Scientist: The target is the sulfur carrier protein ThiS from Gemmatimonadota: MSGDKAQDPGTGVEERGDGTGDGDGNEVLLRVNGQDRRIPAGTTVAGLLASLELVPGMVVVERNREIVDRSRYVEVELEPGDVLELVHFVGGG

The starting binder is a nanobody: EVQLVESGGGLVQAGESLRLSCAASGSISSAALAGWYRQPPGKQREGVAAILGNGEIIYAESVKGRFAISKANAKNTVYLQMNSLRPEDTAVYYCKVFIRGQEYWGQGTQVTVSS

The predicted pose of the binder on its target:
Amino acid sequence: MSGDKAQDPGTGVEERGDGTGDGDGNEVLLRVNGQDRRIPAGTTVAGLLASLELVPGMVVVERNREIVDRSRYVEVELEPGDVLELVHFVGGG
Amino acid sequence: EVQLVESGGGLVQAGESLRLSCAASGSISSAALAGWYRQPPGKQREGVAAILGNGEIIYAESVKGRFAISKANAKNTVYLQMNSLRPEDTAVYYCKVFIRGQEYWGQGTQVTVSS
């Protein structure tokens, strides 16, 4: 197998934009699969999955060491400091 | 560091049953997910069945009613009972455990279902 995984991003995703700081107080900081992530306050689990382009039926969400019922993804609002583990499970066929 | 070792695979005839076991080298009682995935020939790995940390069990639609997953925490073992096997169930079956943000996979066990 000679596949080369030299896909080095080389560029960090840095939001060093000027003039965008006024809205930052309306975001919450999460830890998602071990990485820090900012998202608008009031965002639900479903909203987070949509922002990550993930299909809710294919992802299991553990929030703060408790599984979120998949029927409640649209109801559960994320809070500052939430620790999320997103685990892919793709069923079917 | 958790190691997973699958066993119980083999060659069977369509309609027969097989039971897979996945022995973990450490405790799996706190796993957010303990389950089985499979990779059919020439296809991507797909989820088959899982037990979640809250006790919820999920199955791929194609196996509902035929497969049953269980977990014996005292033995650090996850089981997959596979009944009414079909040729399309042929795949390498992998055990997966997700604990504290870390994903652990077994080496896989081959299941081949002949018609």

Where do they meet?

Colleague: On target strands carrying Gly34, Val60, Glu62 and Glu85 through His88, and on loops carrying Asn33, Arg65, Ile67, Asp69 and Phe89 through Gly93. Numbering is sequential along each chain, not by an antibody scheme. All structures and binding effects here are computed predictions rather than measurements.

Scientist: The first trial changes the binder's glycine 101 to serine, in CDR3. What happens?

Colleague: The glycine only grazes the target's Glu85, and the replacement is predicted to be beneficial. Ser101 hydrogen-bonds to Glu85 and the Gly34 backbone and rests against Asn33. The pose shifts, and the binder's Ala32 loses its packing on Glu62. A small hydroxyl side chain seems to suit this polar corner, and this design becomes the baseline, the best so far.

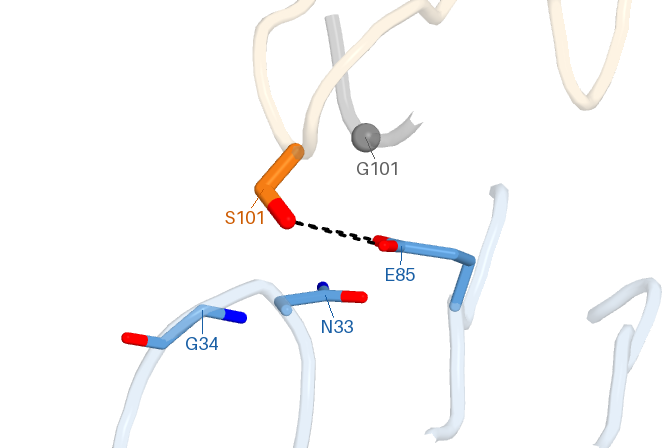
Glycine 101 to serine, with the old residue gray, the new one orange, and the target's Asn33, Gly34 and Glu85 blue. In every panel, a dashed line is a polar contact in that particular model; the text counts only contacts that most of the models share.

Scientist: What about leucine 33 to glycine, in CDR1?

Colleague: The leucine lies against the target's Val87 and Phe89. The variant scores far below the baseline and has no reliable placement. Removing the side chain probably leaves that hydrophobic patch uncovered.

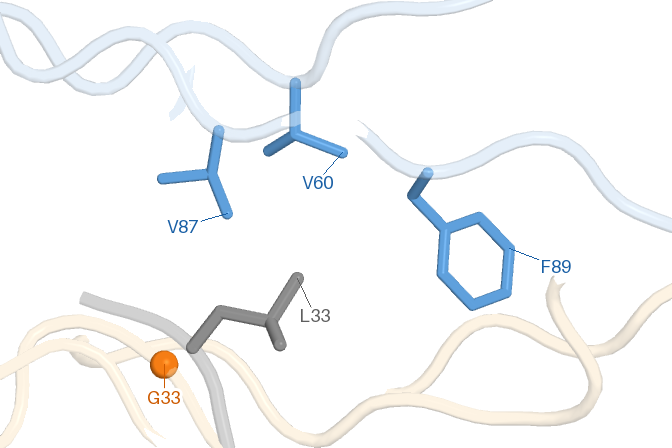
Leucine 33 to glycine, overlaid on the earlier pose, with target Val60, Val87 and Phe89.

Scientist: And alanine 50 to phenylalanine, in CDR2?

Colleague: Ala50 sits against the target's Phe89. The replacement is predicted to diminish binding, and the arrangement of the complex becomes uncertain. There may be room for a methyl group here but not for a ring.

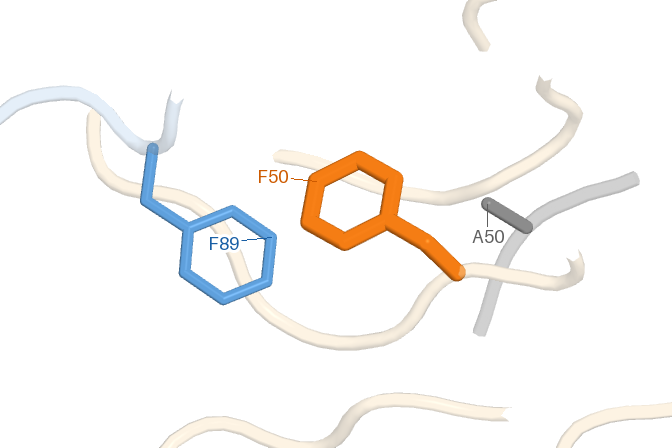
Alanine 50 to phenylalanine, beside target Phe89.

Scientist: How does phenylalanine 98 to methionine fare, in CDR3?

Colleague: The ring covers the target's Glu85 and Val87. With methionine the nanobody is much less likely to bind, by the model, and no dependable pose emerges. A flexible chain may be a poor substitute for a broad, flat ring. We keep Phe98.

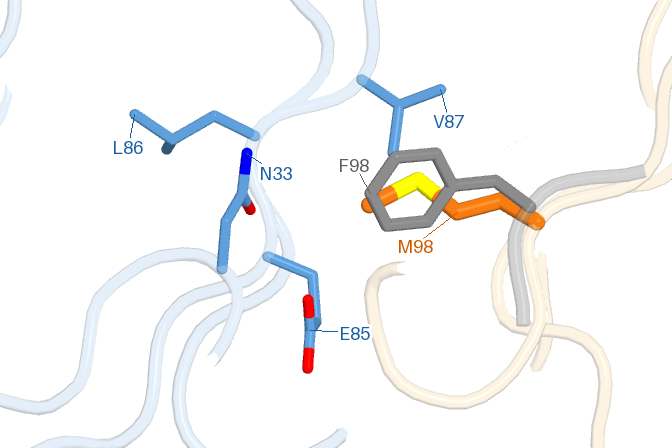
Phenylalanine 98 to methionine, overlaid on the earlier pose, with target Glu85 and Val87.

Scientist: What does glycine 53 to arginine do, in CDR2?

Colleague: Gly53 makes only glancing contact with the target's Glu62. The replacement is predicted to boost binding greatly. Arg53 forms a salt bridge with Glu62 and packs against both it and Arg65. The new charge pair apparently outweighs the like charge of Arg65 nearby and a lost contact between the binder's Ala60 and the target's Gly91. Arg53 joins Ser101 in the baseline.

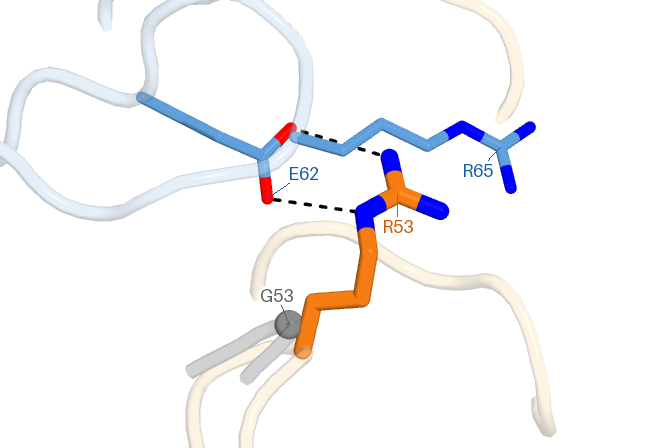
Glycine 53 to arginine, with target Glu62 and Arg65.

Scientist: Suppose we change serine 101 to leucine.

Colleague: The serine touches the target's Asn33 and hydrogen-bonds to Gly34 and Glu85. Leucine is predicted to be strongly deleterious, and the binder's position is no longer well defined. It cannot make those side-chain hydrogen bonds, and it is probably too bulky as well.

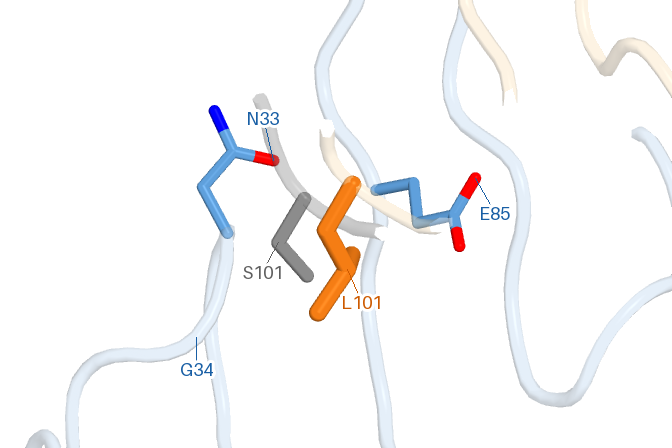
Serine 101 to leucine, with target Asn33, Gly34 and Glu85.

Scientist: And alanine 32 to glycine, in CDR1?

Colleague: The alanine just brushes the target's Glu62. The variant scores far below the baseline, with no trustworthy pose. So faint a contact doesn't explain that, though glycine may loosen the loop that holds the binder's Leu33.

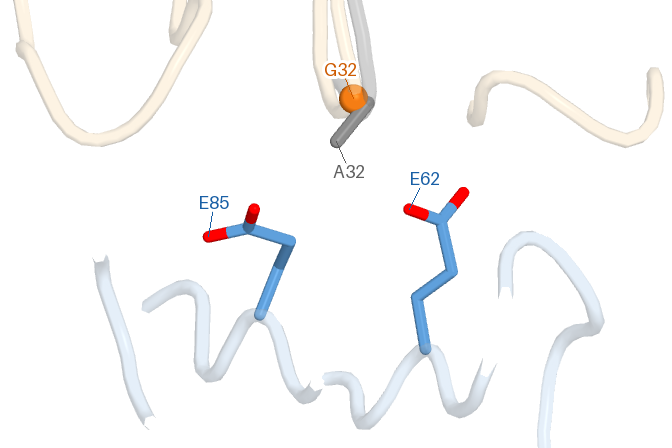
Alanine 32 to glycine, overlaid on the earlier pose, with target Glu62 and Glu85.

Scientist: What comes of phenylalanine 98 to isoleucine?

Colleague: The ring still spans the target's Glu85 and Val87, and the replacement is predicted to be very harmful. Ile98 reaches Val87 but not Glu85, and the binder's Lys96 loses its hydrogen bond to the backbone of the target's His88. Being hydrophobic seems insufficient without the ring's shape.

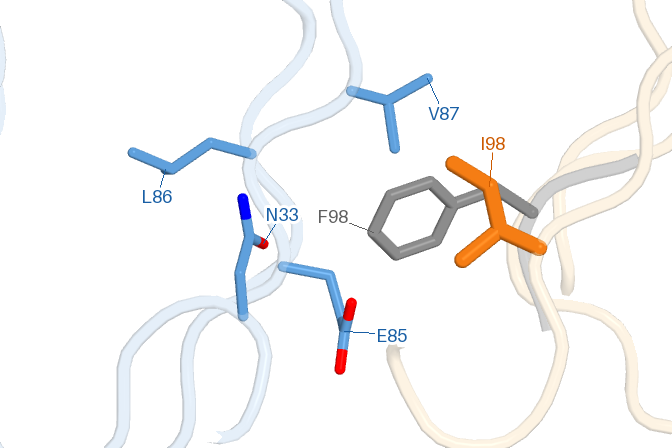
Phenylalanine 98 to isoleucine, with target Glu85 and Val87.

Scientist: How about tyrosine 59 to glycine, in CDR2?

Colleague: Tyr59 has no consistent contact with the target. The variant is more likely to bind, by the model. Gly59 grazes Phe89 and the binder's Ala60 regains Gly91, although Ser101 loses its bond to Gly34. The effect may be indirect, with the backbone settling closer to the target's tail, but the contacts don't establish that. Gly59 is carried forward.

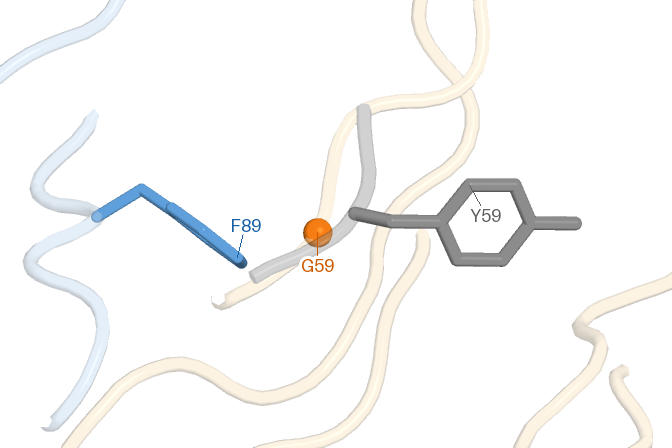
Tyrosine 59 to glycine, near target Phe89.

Scientist: What happens with arginine 53 to tyrosine?

Colleague: The arginine pairs with the target's Glu62 and leans on Arg65. Tyrosine is predicted to diminish binding sharply. The pose shifts, with Tyr53 lying on Val60, Ile67 and Asp69 and hydrogen-bonding to Asp69 and the Arg70 backbone. The binder's Ala32 gains packing too, but its Tyr37 loses a bond to the His88 backbone, Leu52 leaves Ile67, and Ala60 leaves Gly91. The new contacts apparently cannot repay these losses and the missing salt bridge.

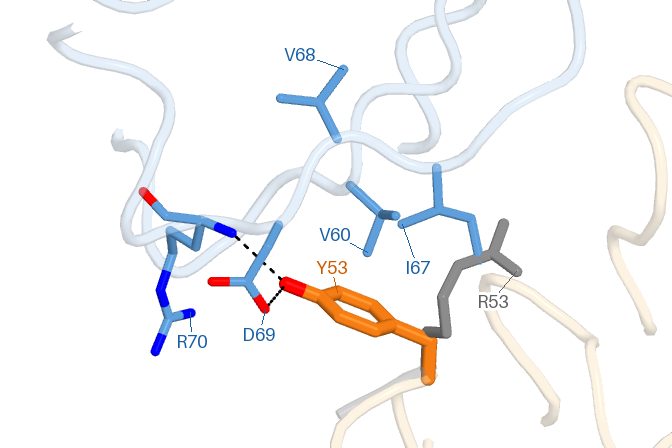
Arginine 53 to tyrosine, with the old binder overlaid on the new pose, near target Val60, Ile67, Asp69 and Arg70.

Scientist: And phenylalanine 98 to leucine?

Colleague: Phe98 rests on the target's Glu85 and Val87, as before. Leucine scores far below it, and the complex cannot be placed with confidence. Again, an aliphatic side chain seems unable to stand in for the ring.

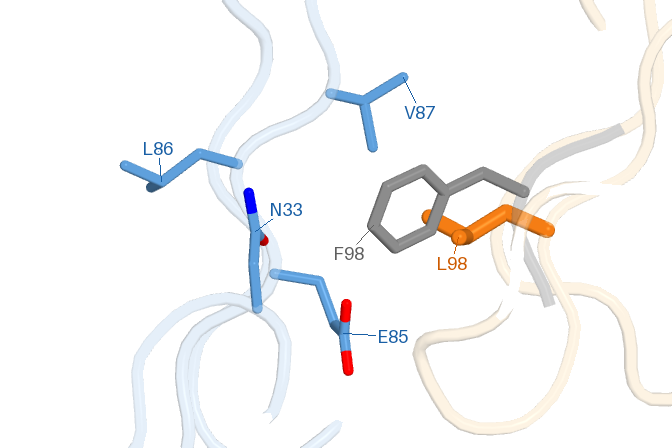
Phenylalanine 98 to leucine, with target Glu85 and Val87.

Scientist: What does leucine 33 to glycine do on the present baseline?

Colleague: Here the leucine's contact is with the target's Val87. The replacement is predicted to be highly deleterious, again leaving the pose unresolved. That suggests Leu33 matters even when it doesn't reach Phe89.

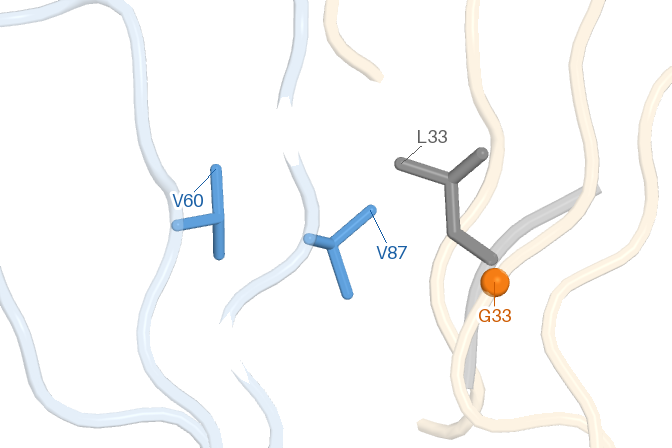
Leucine 33 to glycine, with target Val60 and Val87.

Scientist: What about arginine 100 to lysine, in CDR3?

Colleague: Arg100 has no lasting contact with the target, and the replacement is predicted to be neutral. Lysine makes none either, though Ser101 recovers its bond to the target's Gly34. Keeping the charge at a position away from the interface plausibly changes little. The baseline retains arginine.

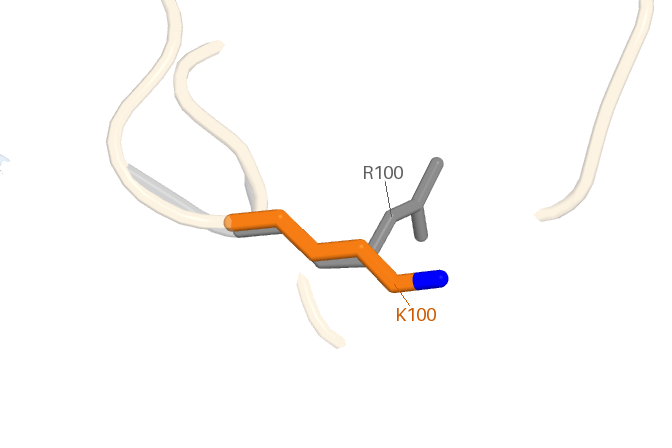
Arginine 100 to lysine, with no target residue near enough to be drawn.

Scientist: And serine 101 to threonine?

Colleague: The serine now touches the target's Asn33 and hydrogen-bonds to Glu85. Threonine makes the nanobody far less likely to bind, by the model. It keeps the Asn33 contact but loses the Glu85 bond, and the binder's Arg53 comes off Arg65. The extra methyl may keep the hydroxyl from pointing at Glu85, which fits a tight polar spot that also rejects leucine.

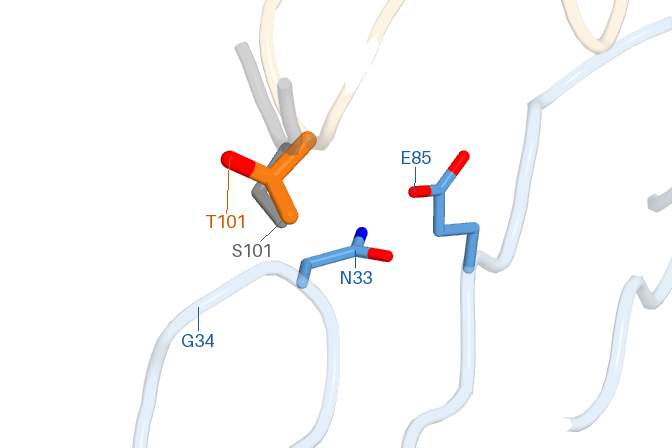
Serine 101 to threonine, with target Asn33, Gly34 and Glu85.

Scientist: How does arginine 53 to leucine compare?

Colleague: Arg53 has its salt bridge to the target's Glu62 and its packing on Arg65. The variant scores far below the baseline. Leu53 touches Glu62, Arg65 and Ile67, so it fills the space but offers no charge. Together with tyrosine, this points to the salt bridge as arginine's main contribution.

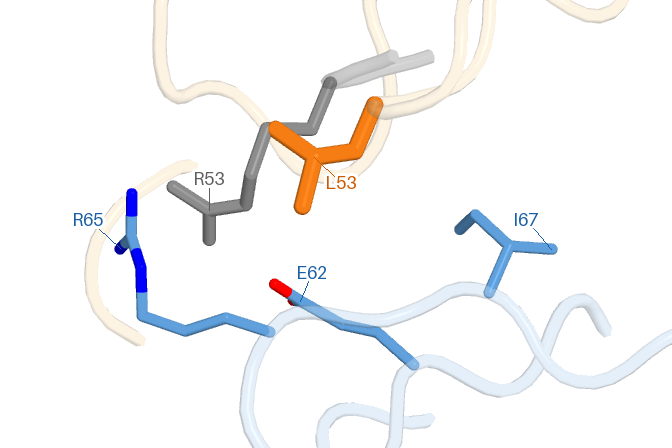
Arginine 53 to leucine, with target Glu62, Arg65 and Ile67.

Scientist: Suppose we change alanine 32 to threonine.

Colleague: The alanine lightly touches the target's Glu62 and Val87. The replacement is predicted to be helpful. Thr32 packs against both and hydrogen-bonds to Glu62. The binder's Leu33 regains Phe89, while its Glu46 loses Gly92. Threonine's hydroxyl and methyl seem well matched to a spot between an acidic and a hydrophobic residue, where glycine offers neither. Thr32 enters the baseline.

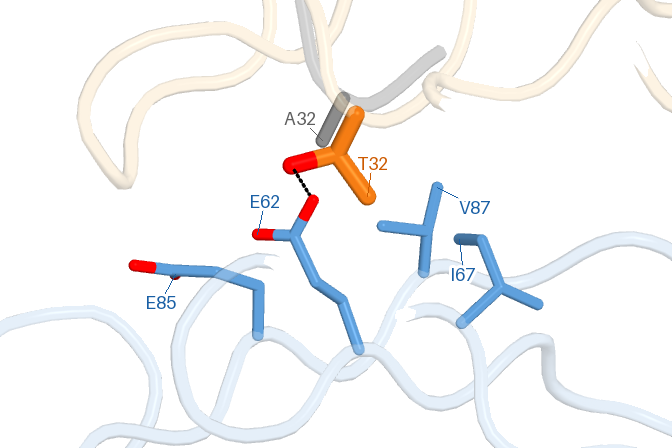
Alanine 32 to threonine, with target Glu62 and Val87.

Scientist: What about asparagine 54 to isoleucine, in CDR2?

Colleague: Asn54 lies against the target's Ile67. Isoleucine is predicted to be harmful. It holds no steady contact with the target, although the binder's Glu46 regains Gly92. A hydrophobic neighbour does not guarantee packing, and asparagine may better suit the loop's backbone shape.

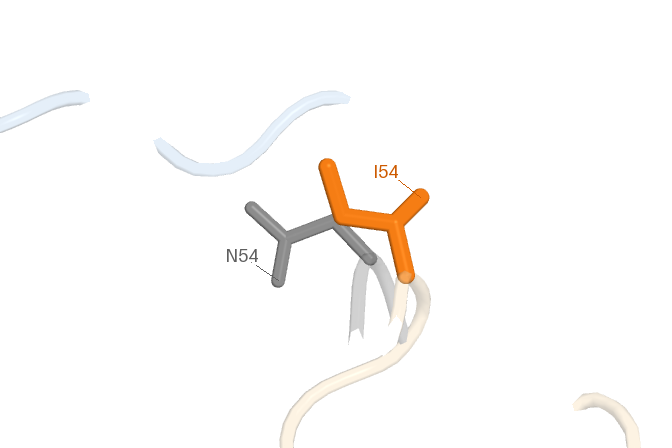
Asparagine 54 to isoleucine, with the old binder overlaid on the new pose and no target residue near enough to be drawn.

Scientist: And phenylalanine 98 to proline?

Colleague: The ring continues to cover the target's Glu85 and Val87. Proline is predicted to diminish binding severely, and it keeps only Val87. The binder's Leu33 trades Phe89 for Val60, and Arg53 packs less well against Glu62. As with the other replacements here, losing the ring is the likely cause, and proline may distort the backbone too.

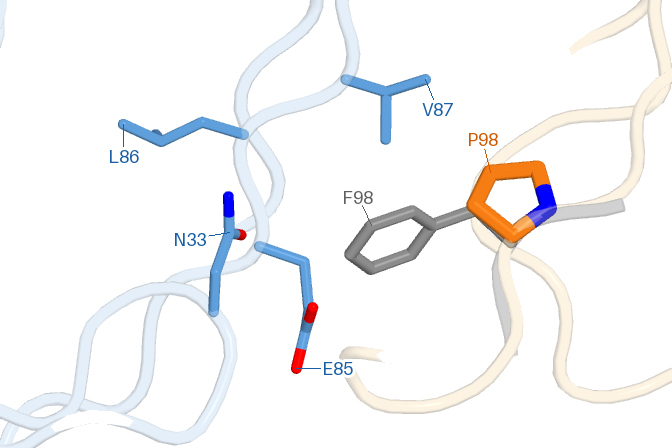
Phenylalanine 98 to proline, with target Glu85 and Val87.

Scientist: What does lysine 96 to asparagine do, in CDR3?

Colleague: Lys96 hydrogen-bonds to the backbone of the target's His88. The variant scores below the baseline. Asn96 makes no stable contact, probably because it is too short. Elsewhere the binder's Glu46 and Gly47 engage Gly92 and Arg53 touches Ile67, apparently without making up the loss. Lys96 stays.

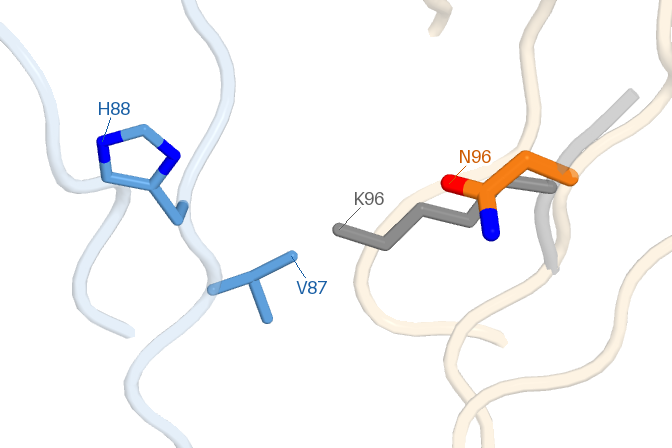
Lysine 96 to asparagine, with target Val87 and His88.

Scientist: Which design is best overall?

Colleague: The one combining glycine 101 to serine, glycine 53 to arginine, tyrosine 59 to glycine and alanine 32 to threonine. It scores far above the start, and its interface is predicted with confidence.

Its sequence is: EVQLVESGGGLVQAGESLRLSCAASGSISSATLAGWYRQPPGKQREGVAAILRNGEIIGAESVKGRFAISKANAKNTVYLQMNSLRPEDTAVYYCKVFIRSQEYWGQGTQVTVSS

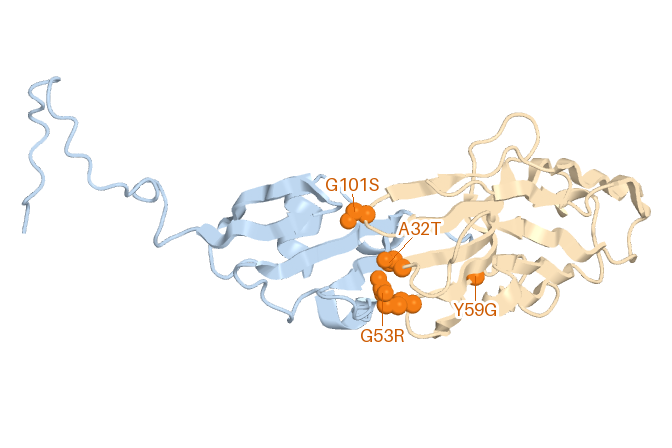
The final complex, with the target pale blue, the binder pale orange, and the side chains that differ from the start as orange spheres.

Scientist: So what does this target want from a binder?

Colleague: The predictions favor hydrophobic cover for the target's Val87 and Phe89, with polar partners for the glutamates alongside. On the binder, that means an aromatic ring at 98, leucine at 33 and a small side chain at 50. The target's Glu62 is best served by arginine at 53 and threonine at 32, and its Glu85 by serine at 101.

The binder's Tyr37 and Lys96 hydrogen-bond to the target's His88 backbone, while its Leu52 and Asn54 meet Ile67. Its Gly47 and Glu61 pair backbone to backbone with the target's Val90 and Gly92, respectively, and glycine is preferred to tyrosine at nearby position 59.

The predictions argue against glycine at 32 or 33, a bulky ring at 50, an uncharged residue at 53, isoleucine at 54, a shorter side chain at 96, an aliphatic one at 98, and anything larger than serine at 101.